The target, a bacterial protein of the polyketide cyclase/dehydrase and lipid transport family: MTNWEFKHSVYTRAKRKTAWDFLTDMSNQLRMEPGIEDIELDGPFANGTNGRTIAKTHTQEWQLSEVIEGQQFTITGQTPEQELSLSFSWEFEDEGAGTRLTQTIKGSAADISAYQEIFHGMEENAPKQMARLVEELDQPDTI

The starting binder, a nanobody: QVQLQESGGGLVQPGGSLRLSCAASGTTSSLLAAGWYRQAPGKERELVASIVLLLYYNYAESVEGRFTISRDNVKNTLYLQMNSLKPEDTAMYYCRDFLRGSWGQGTQVTVSS

Structure prediction before any mutation:
Amino acid sequence: MTNWEFKHSVYTRAKRKTAWDFLTDMSNQLRMEPGIEDIELDGPFANGTNGRTIAKTHTQEWQLSEVIEGQQFTITGQTPEQELSLSFSWEFEDEGAGTRLTQTIKGSAADISAYQEIFHGMEENAPKQMARLVEELDQPDTI
Amino acid sequence: QVQLQESGGGLVQPGGSLRLSCAASGTTSSLLAAGWYRQAPGKERELVASIVLLLYYNYAESVEGRFTISRDNVKNTLYLQMNSLKPEDTAMYYCRDFLRGSWGQGTQVTVSS
């Protein structure tokens, strides 16, 4: 097996633009990840734009793809020799008065089974993280 | 040929803190997909924290909010900052490099009540 995929959907009462603005604001991502000092983007939030996640002593490059404003985006990062590649895709769909958010996480490697325990952890934790995201998005819009 | 050496374990009181280190030797760019496991006496080894490419961090529910995994690329070292330690955190802690399939020998953490 060379590919692994996990998909999960949640509903938020937030409007699609509000959810989009929240998830694409790197300061929200930075606030939620201990040990990360900065996130940089080398241009507009658009297809082919490179970005990076910066910790105290190292940096992970990634690239945006499949960007349709207000609707979807994908972030992909890889190890230097592409031993492992991860992508995180988000889709935003109007549903009733709110938004359905879908995250797809994909992994690829020559032997995907070497990472099975990491992927199992993602399958367990991603729904919980997405539920917390919804709790934050469902807060009354005060500012 | 990647060798992993854990350190930083010891005896600590409940509520205390420890910082575990895992130094990798033999290659550069190790520990980009890596994690910390622990095994208490009579229990199965469990993954308590993992980091993949600074893009995804996983924590076991029992340690979430108290433990933080991080990596120093210059020193090729993986860290586990353990705060608010509890007696149930007592275990042998192991580092694993998933890219290379390597394990360290372990470092003992004992939280005495």
């Amino acid at each position: 097996m060379t590919n692994w995929e996990f998909k999960h959907s949640v509903y938020t009462r937030a409007k699609r633009k509000t959810a989009w603005d929240f998830l694409t604001d790197m300061s929200n991502q930075l606030r939620m990840e201990p040990g990360i000092e900065d996130i940089e983007l080398d241009g507009p939030f658009a297809n082919g734009t490179n970005g990076r996640t910066i910790a105290k002593t190292h940096t992970q490059e990634w690239q945006l793809s499949e960007v349709i404003e207000g609707q979807q985006f994908t972030i992909t990062g890889q190890t230097p020799e592409q031993e492992l590649s991860l992508s995180f895709s988000w889709e935003f769909e109007d549903e009733g008065a709110g938004t359905r958010l879908t995250q797809t996480i994909k992994g690829s490697a020559a032997d995907i089974s070497a990472y099975q325990e990491i992927f199992h952890g993602m399958e367990e934790n991603a729904p919980k993280q997405m539920a917390r995201l919804v709790e934050e998005l469902d807060q009354p819009d005060t500012i | 040929q990647v060798q992993l050496q854990e350190s930083g374990g010891g005896l600590v009181q409940p509520g205390g803190s420890l910082r575990l280190s895992c130094a990798a030797s033999g290659t550069t760019s190790s520990l980009l997909a890596a994690g910390w496991y622990r095994q208490a006496p009579g229990k199965e080894r469990e993954l308590v924290a993992s980091i993949v490419l600074l893009l995804y961090y996983n924590y076991a529910e029992s340690v979430e909010g108290r433990f933080t995994i991080s990596r120093d690329n210059v020193k090729n070292t993986l860290y586990l900052q353990m705060n608010s330690l509890k007696p149930e955190d007592t275990a042998m802690y192991y580092c694993r490099d998933f890219l290379r399939g390597s394990w360290g020998q372990g470092t003992q953490v004992t939280v005495s009540s």

The site combines target strands (including H58, Q60 and F88), helical residues from A114 to R132, and loops bearing E33, I36 and T79. Residues are numbered sequentially, without an antibody scheme. Every structure, gain and loss here is computed rather than measured. Mutations are made in the binder, and each variant is compared with the reference, the best design so far.

## Two CDR2 side chains

Does L54F/Y56M compromise predicted binding? Yes, severely. In the reference, L54 lies against the target strand around H58, while Y56 touches target F88 and M122 and hydrogen-bonds to Q129. The variant cannot be placed reliably, so its contacts offer no explanation.

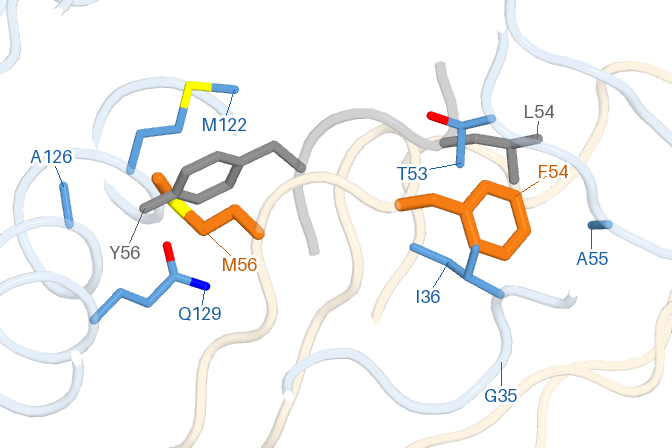
L54F/Y56M near target T53, A55, M122 and Q129, with old side chains gray, new ones orange and target residues blue. Throughout, dashed lines are the polar contacts of just the one model drawn; a bond that most other predictions lack is treated as absent in the text.

## A hydroxyl and a sulfur

If you tried Y57F/L99M, what would you anticipate? The prediction is an improvement. F57 retains the contact with target I36 and adds E33, while M99 touches target T79 and Y115 as leucine did. The hydroxyl at 57 appears dispensable, though either mutation could supply the gain. Both carry forward.

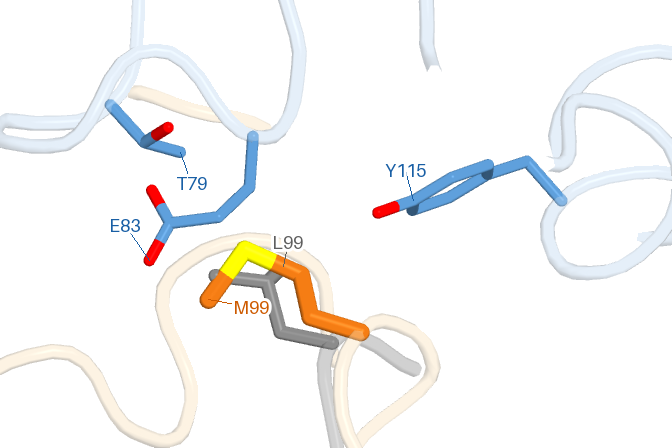
L99M beside target T79, E83 and Y115.

## Changing side-chain size

Would L54F/F98V/R100S make a stronger or weaker binder? Far weaker, by prediction. F54 keeps only target A55 and H58 from leucine's broad patch, suggesting that the ring fits poorly. V98 still meets target Y115 and I118, but S100 gives up the salt bridge to target E83.

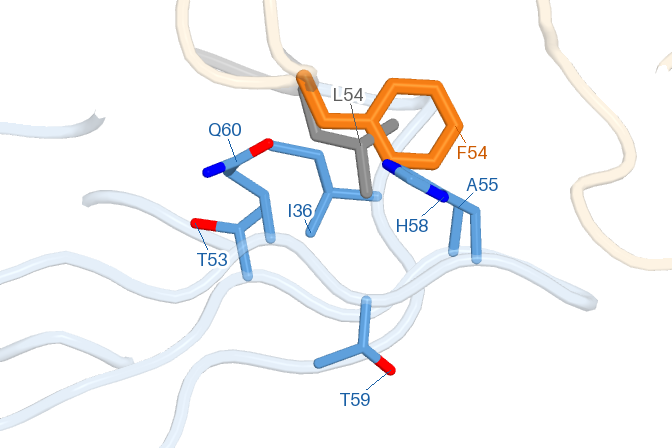
L54F with target I36, T53, A55, H58 and Q60.

## Neighboring leucines

Does L54N/L55Y/F98I harm modelled binding? Yes, badly, and no dependable pose emerges. In the reference, L55 nestles against target W62 and F88. Tyrosine might crowd that hydrophobic spot, but there are no new contacts to test the idea.

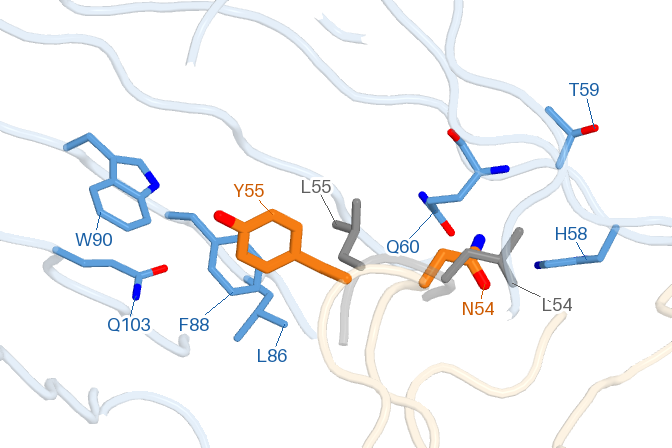
L55Y and L54N, laid onto the earlier design's pose, near target H58, Q60, L86 and F88.

## Charges in CDR2

What would you expect from L54D/F57R/F98Y? A decline in predicted binding. D54 trades broad packing for a hydrogen bond to target H58. R57 forms a salt bridge with target E33 but leaves I36, and Y98 keeps phenylalanine's partners. The new polar bonds may not repay the lost nonpolar contact.

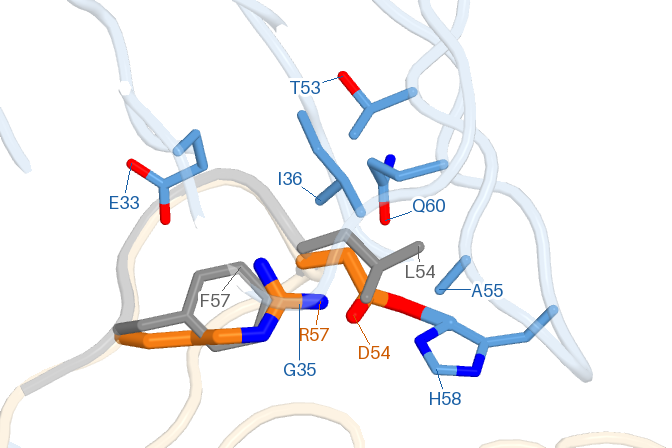
L54D and F57R with target E33, I36, H58 and Q60.

## CDR1 and CDR3 together

With L32F/R96S, is binding stronger or weaker? The model says weaker. F32 holds target P80 but lets go of T79. S96 cannot replace arginine's salt bridge to target E117, a plausible source of the cost.

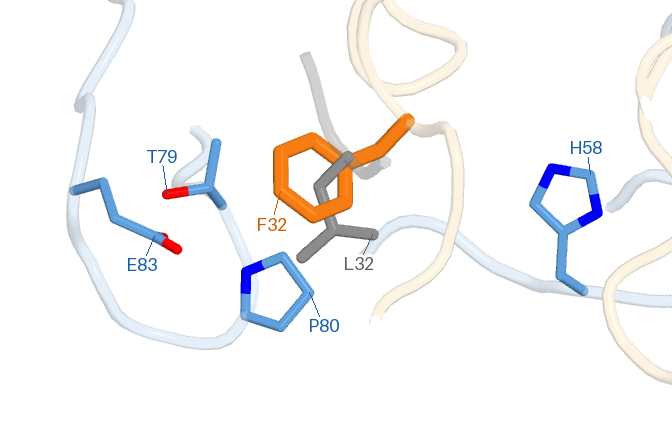
L32F near target T79 and P80.

## Larger hydrophobic groups

Does A33V/Y56W compromise predicted binding? No, it improves it. In the current reference, Y56 packs only against target M122, whereas W56 also reaches F88, I105, N125, A126 and Q129. V33 adds target I118 to alanine's contact with Y115. Both seem to fill available space, and both enter the reference.

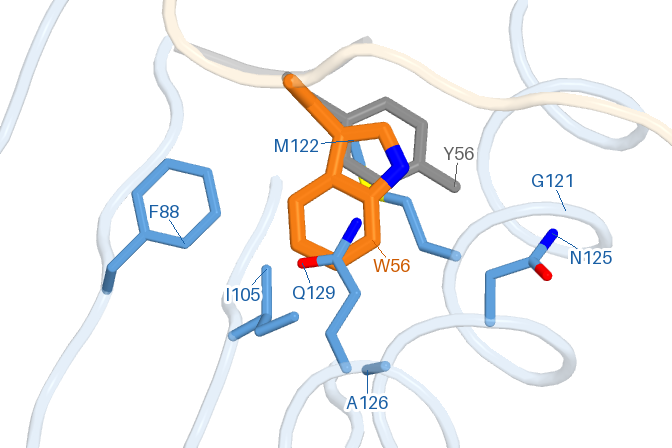
Y56W among target F88, I105, M122, N125, A126 and Q129.

## Positions 56 and 98

If you tried W56L/F98Y, what would follow? A steep computed decline. L56 retains only target M122, while Y98 still meets target Y115 and I118. Together with the earlier methionine variant, this suggests that position 56 needs a large ring to span the target's strands and helix.

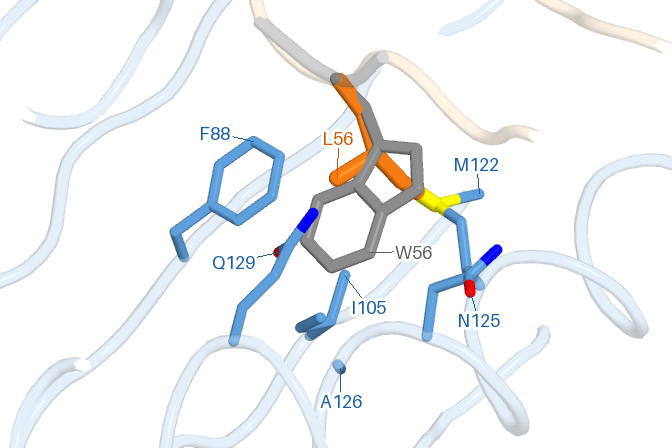
W56L with target F88, I105, M122 and A126.

## A mutation in each CDR

Would you call L31F/L54D/M99I stronger or weaker? Stronger, in the prediction, and all three mutations are kept. D54 hydrogen-bonds to target H58 and rests on Q60. I99 keeps target T79 and E83 but loses Y115, and position 31 makes no lasting contact before or after. D54 also appeared in a losing variant, so its companions evidently matter.

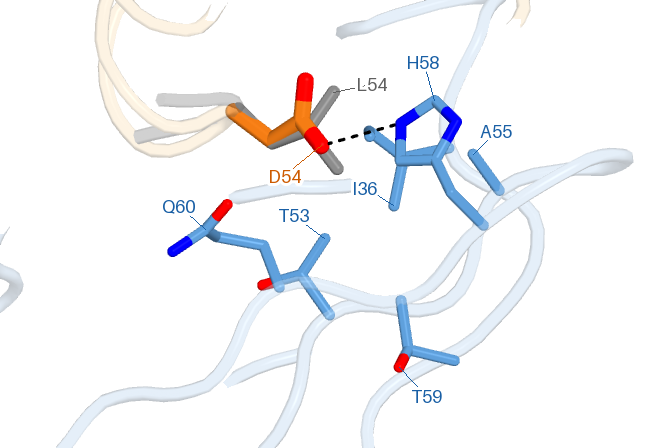
L54D near target T53, A55, H58 and Q60.

## Beta-branched residues

Does L53I/L55I/F57V weaken modelled binding? Yes, it does. I53 leaves target Q60, Q78 and T79 while gaining L86, and I55 exchanges target W62 for Q60. V57 no longer reaches target E33 or I36. Hydrophobic character alone seems insufficient without the shape and reach to match.

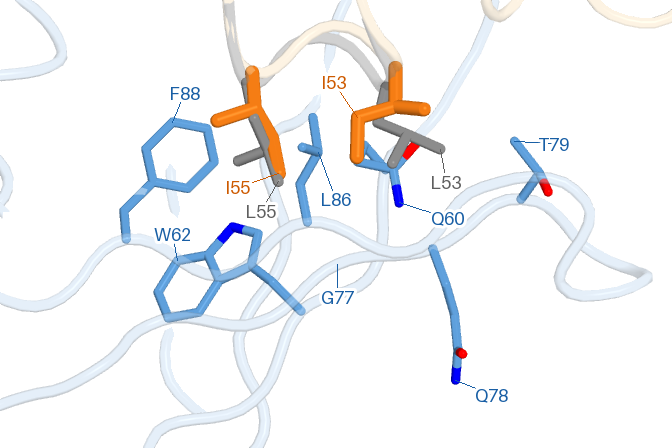
L53I and L55I with target Q60, W62, T79, L86 and F88.

## Threonine and isoleucine

What would you anticipate from S50T/L53I? Essentially no predicted change, so the reference stays. Threonine's extra methyl firms up a marginal contact with target I118, and I53 swaps target T79 for L86. Isoleucine is tolerable here, which hints that the previous loss came from position 55 or 57.

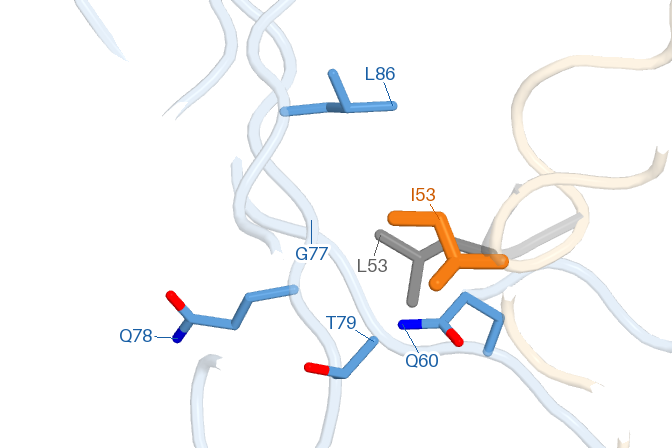
L53I beside target Q60, G77, Q78, T79 and L86.

## Leucine and histidine

Is S50L/L53H a stronger or weaker binder? It is predicted to be much weaker. L50 packs against target I118. H53 hydrogen-bonds to the backbone of target L84 but abandons Q60, G77 and Q78. Binder L32 also loses target T79 and P80, so the new side chains may disturb the neighboring loop.

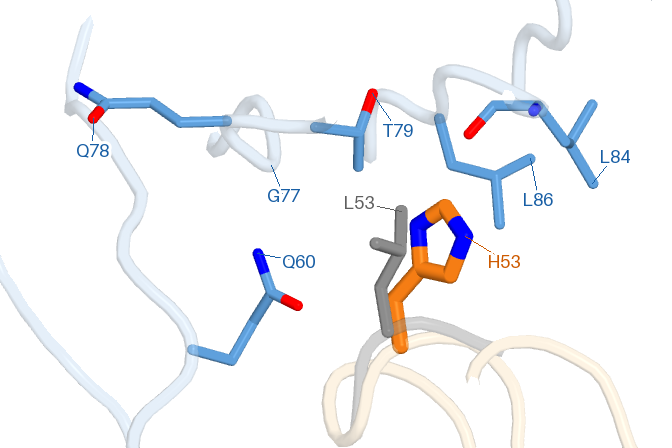
L53H near target Q60, G77, Q78 and L84.

## Polar groups for rings

Does F57N/F98R compromise computed binding? Yes, heavily. R98 keeps target Y115 and I118, adding a salt bridge to E117 and a hydrogen bond to the A114 backbone. However, N57 leaves target E33 and I36, and binder V33 and V52 both lose target I118. Again, added polar bonds apparently fail to offset lost packing.

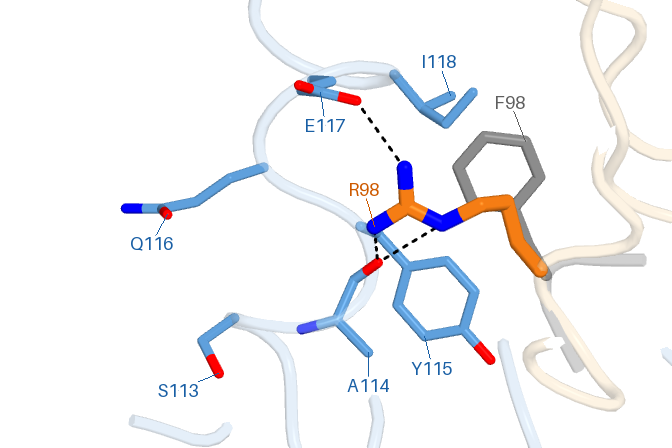
F98R with target A114, Y115, E117 and I118.

## Revisiting earlier residues

If you tried V33I/D54L/F57Y, what would you expect? A decline in modelled binding. I33 adds target T79, and L54 regains its broad patch but forfeits the hydrogen bond to target H58. Y57 only grazes target E33 and I36. Wider contact at 33 and 54 is not enough, though no single cause is isolated.

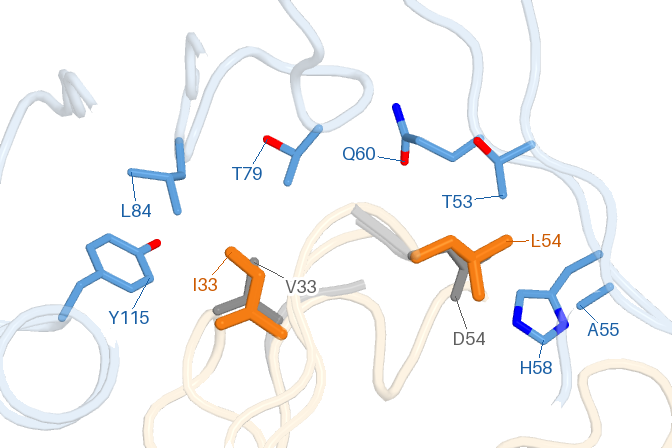
D54L and V33I with target T53, H58, T79, L84 and Y115.

## Tyrosine and histidine

Would L32Y/R100H bind more strongly or more weakly? Neither: the prediction is comparable, and the reference stands. Y32 keeps target P80 and loses T79, while R100 has no stable partner in this reference and H100 finds none. Tolerance of a ring at 32 points toward R96S as the likelier cause of the L32F/R96S decline.

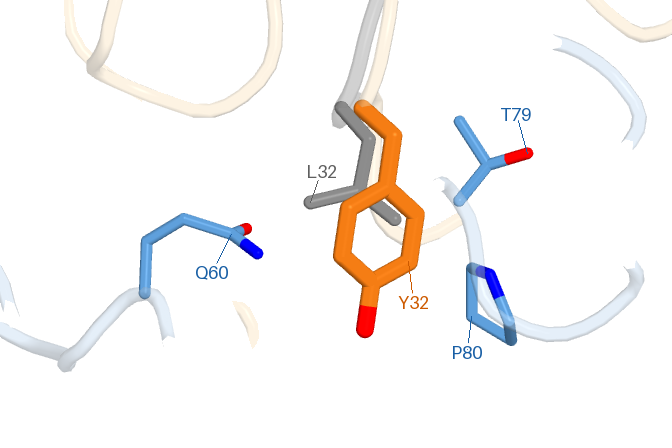
L32Y beside target Q60, T79 and P80.

## Leucine and glutamate

Does F57L/F98E compromise predicted binding? Yes, it lowers it. L57 merely brushes target E33 and P34, losing I36. E98 still touches target Y115 and I118, but brings a negative charge near target E117, which may be unfavorable. Binder Y37 also loses its hydrogen bond to that glutamate.

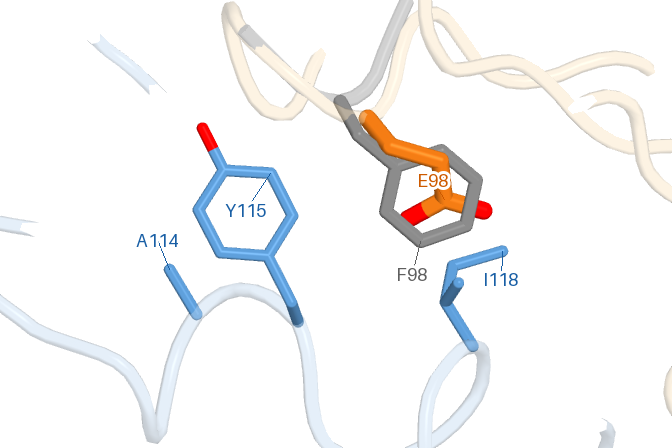
F98E near target A114, Y115 and I118.

## What this target wants

The best design carries L31F/A33V/L54D/Y56W/Y57F/L99I and is predicted to bind far better than the start: QVQLQESGGGLVQPGGSLRLSCAASGTTSSFLVAGWYRQAPGKERELVASIVLDLWFNYAESVEGRFTISRDNVKNTLYLQMNSLKPEDTAMYYCRDFIRGSWGQGTQVTVSS

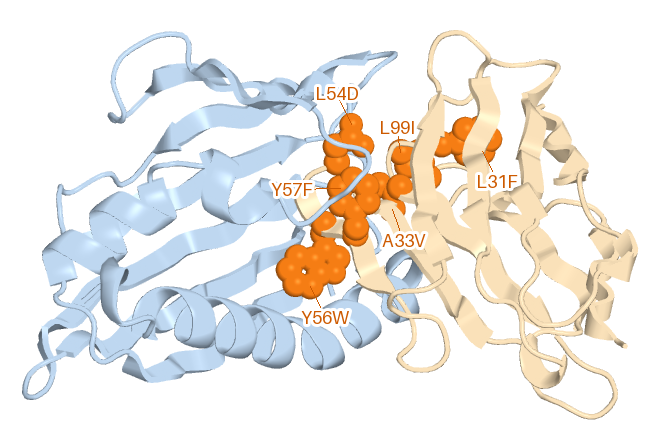
The final complex, with the target pale blue, the binder pale orange and side chains that differ from the start as orange spheres.

The predictions favor a largely hydrophobic CDR2: tryptophan at 56 spanning target F88, I105 and M122, phenylalanine at 57 against target E33 and I36, leucine at 55 against target W62, and leucine or isoleucine at 53. Aspartate at 54 can bond to target H58, although its benefit is never isolated. Binder V33 and F98 cover target Y115 and I118, and I99 rests on target T79.

Around this core, the best model keeps salt bridges from binder R96, E61 and E64 to target E117, K128 and R132, respectively. Binder positions 32 and 100 appear more forgiving.

With the caution that mutations always came in groups, the predictions argue against phenylalanine at 54, smaller side chains at 56, replacing L55, R96, F57 or F98, and giving up a fitted hydrophobic contact just to gain a polar bond.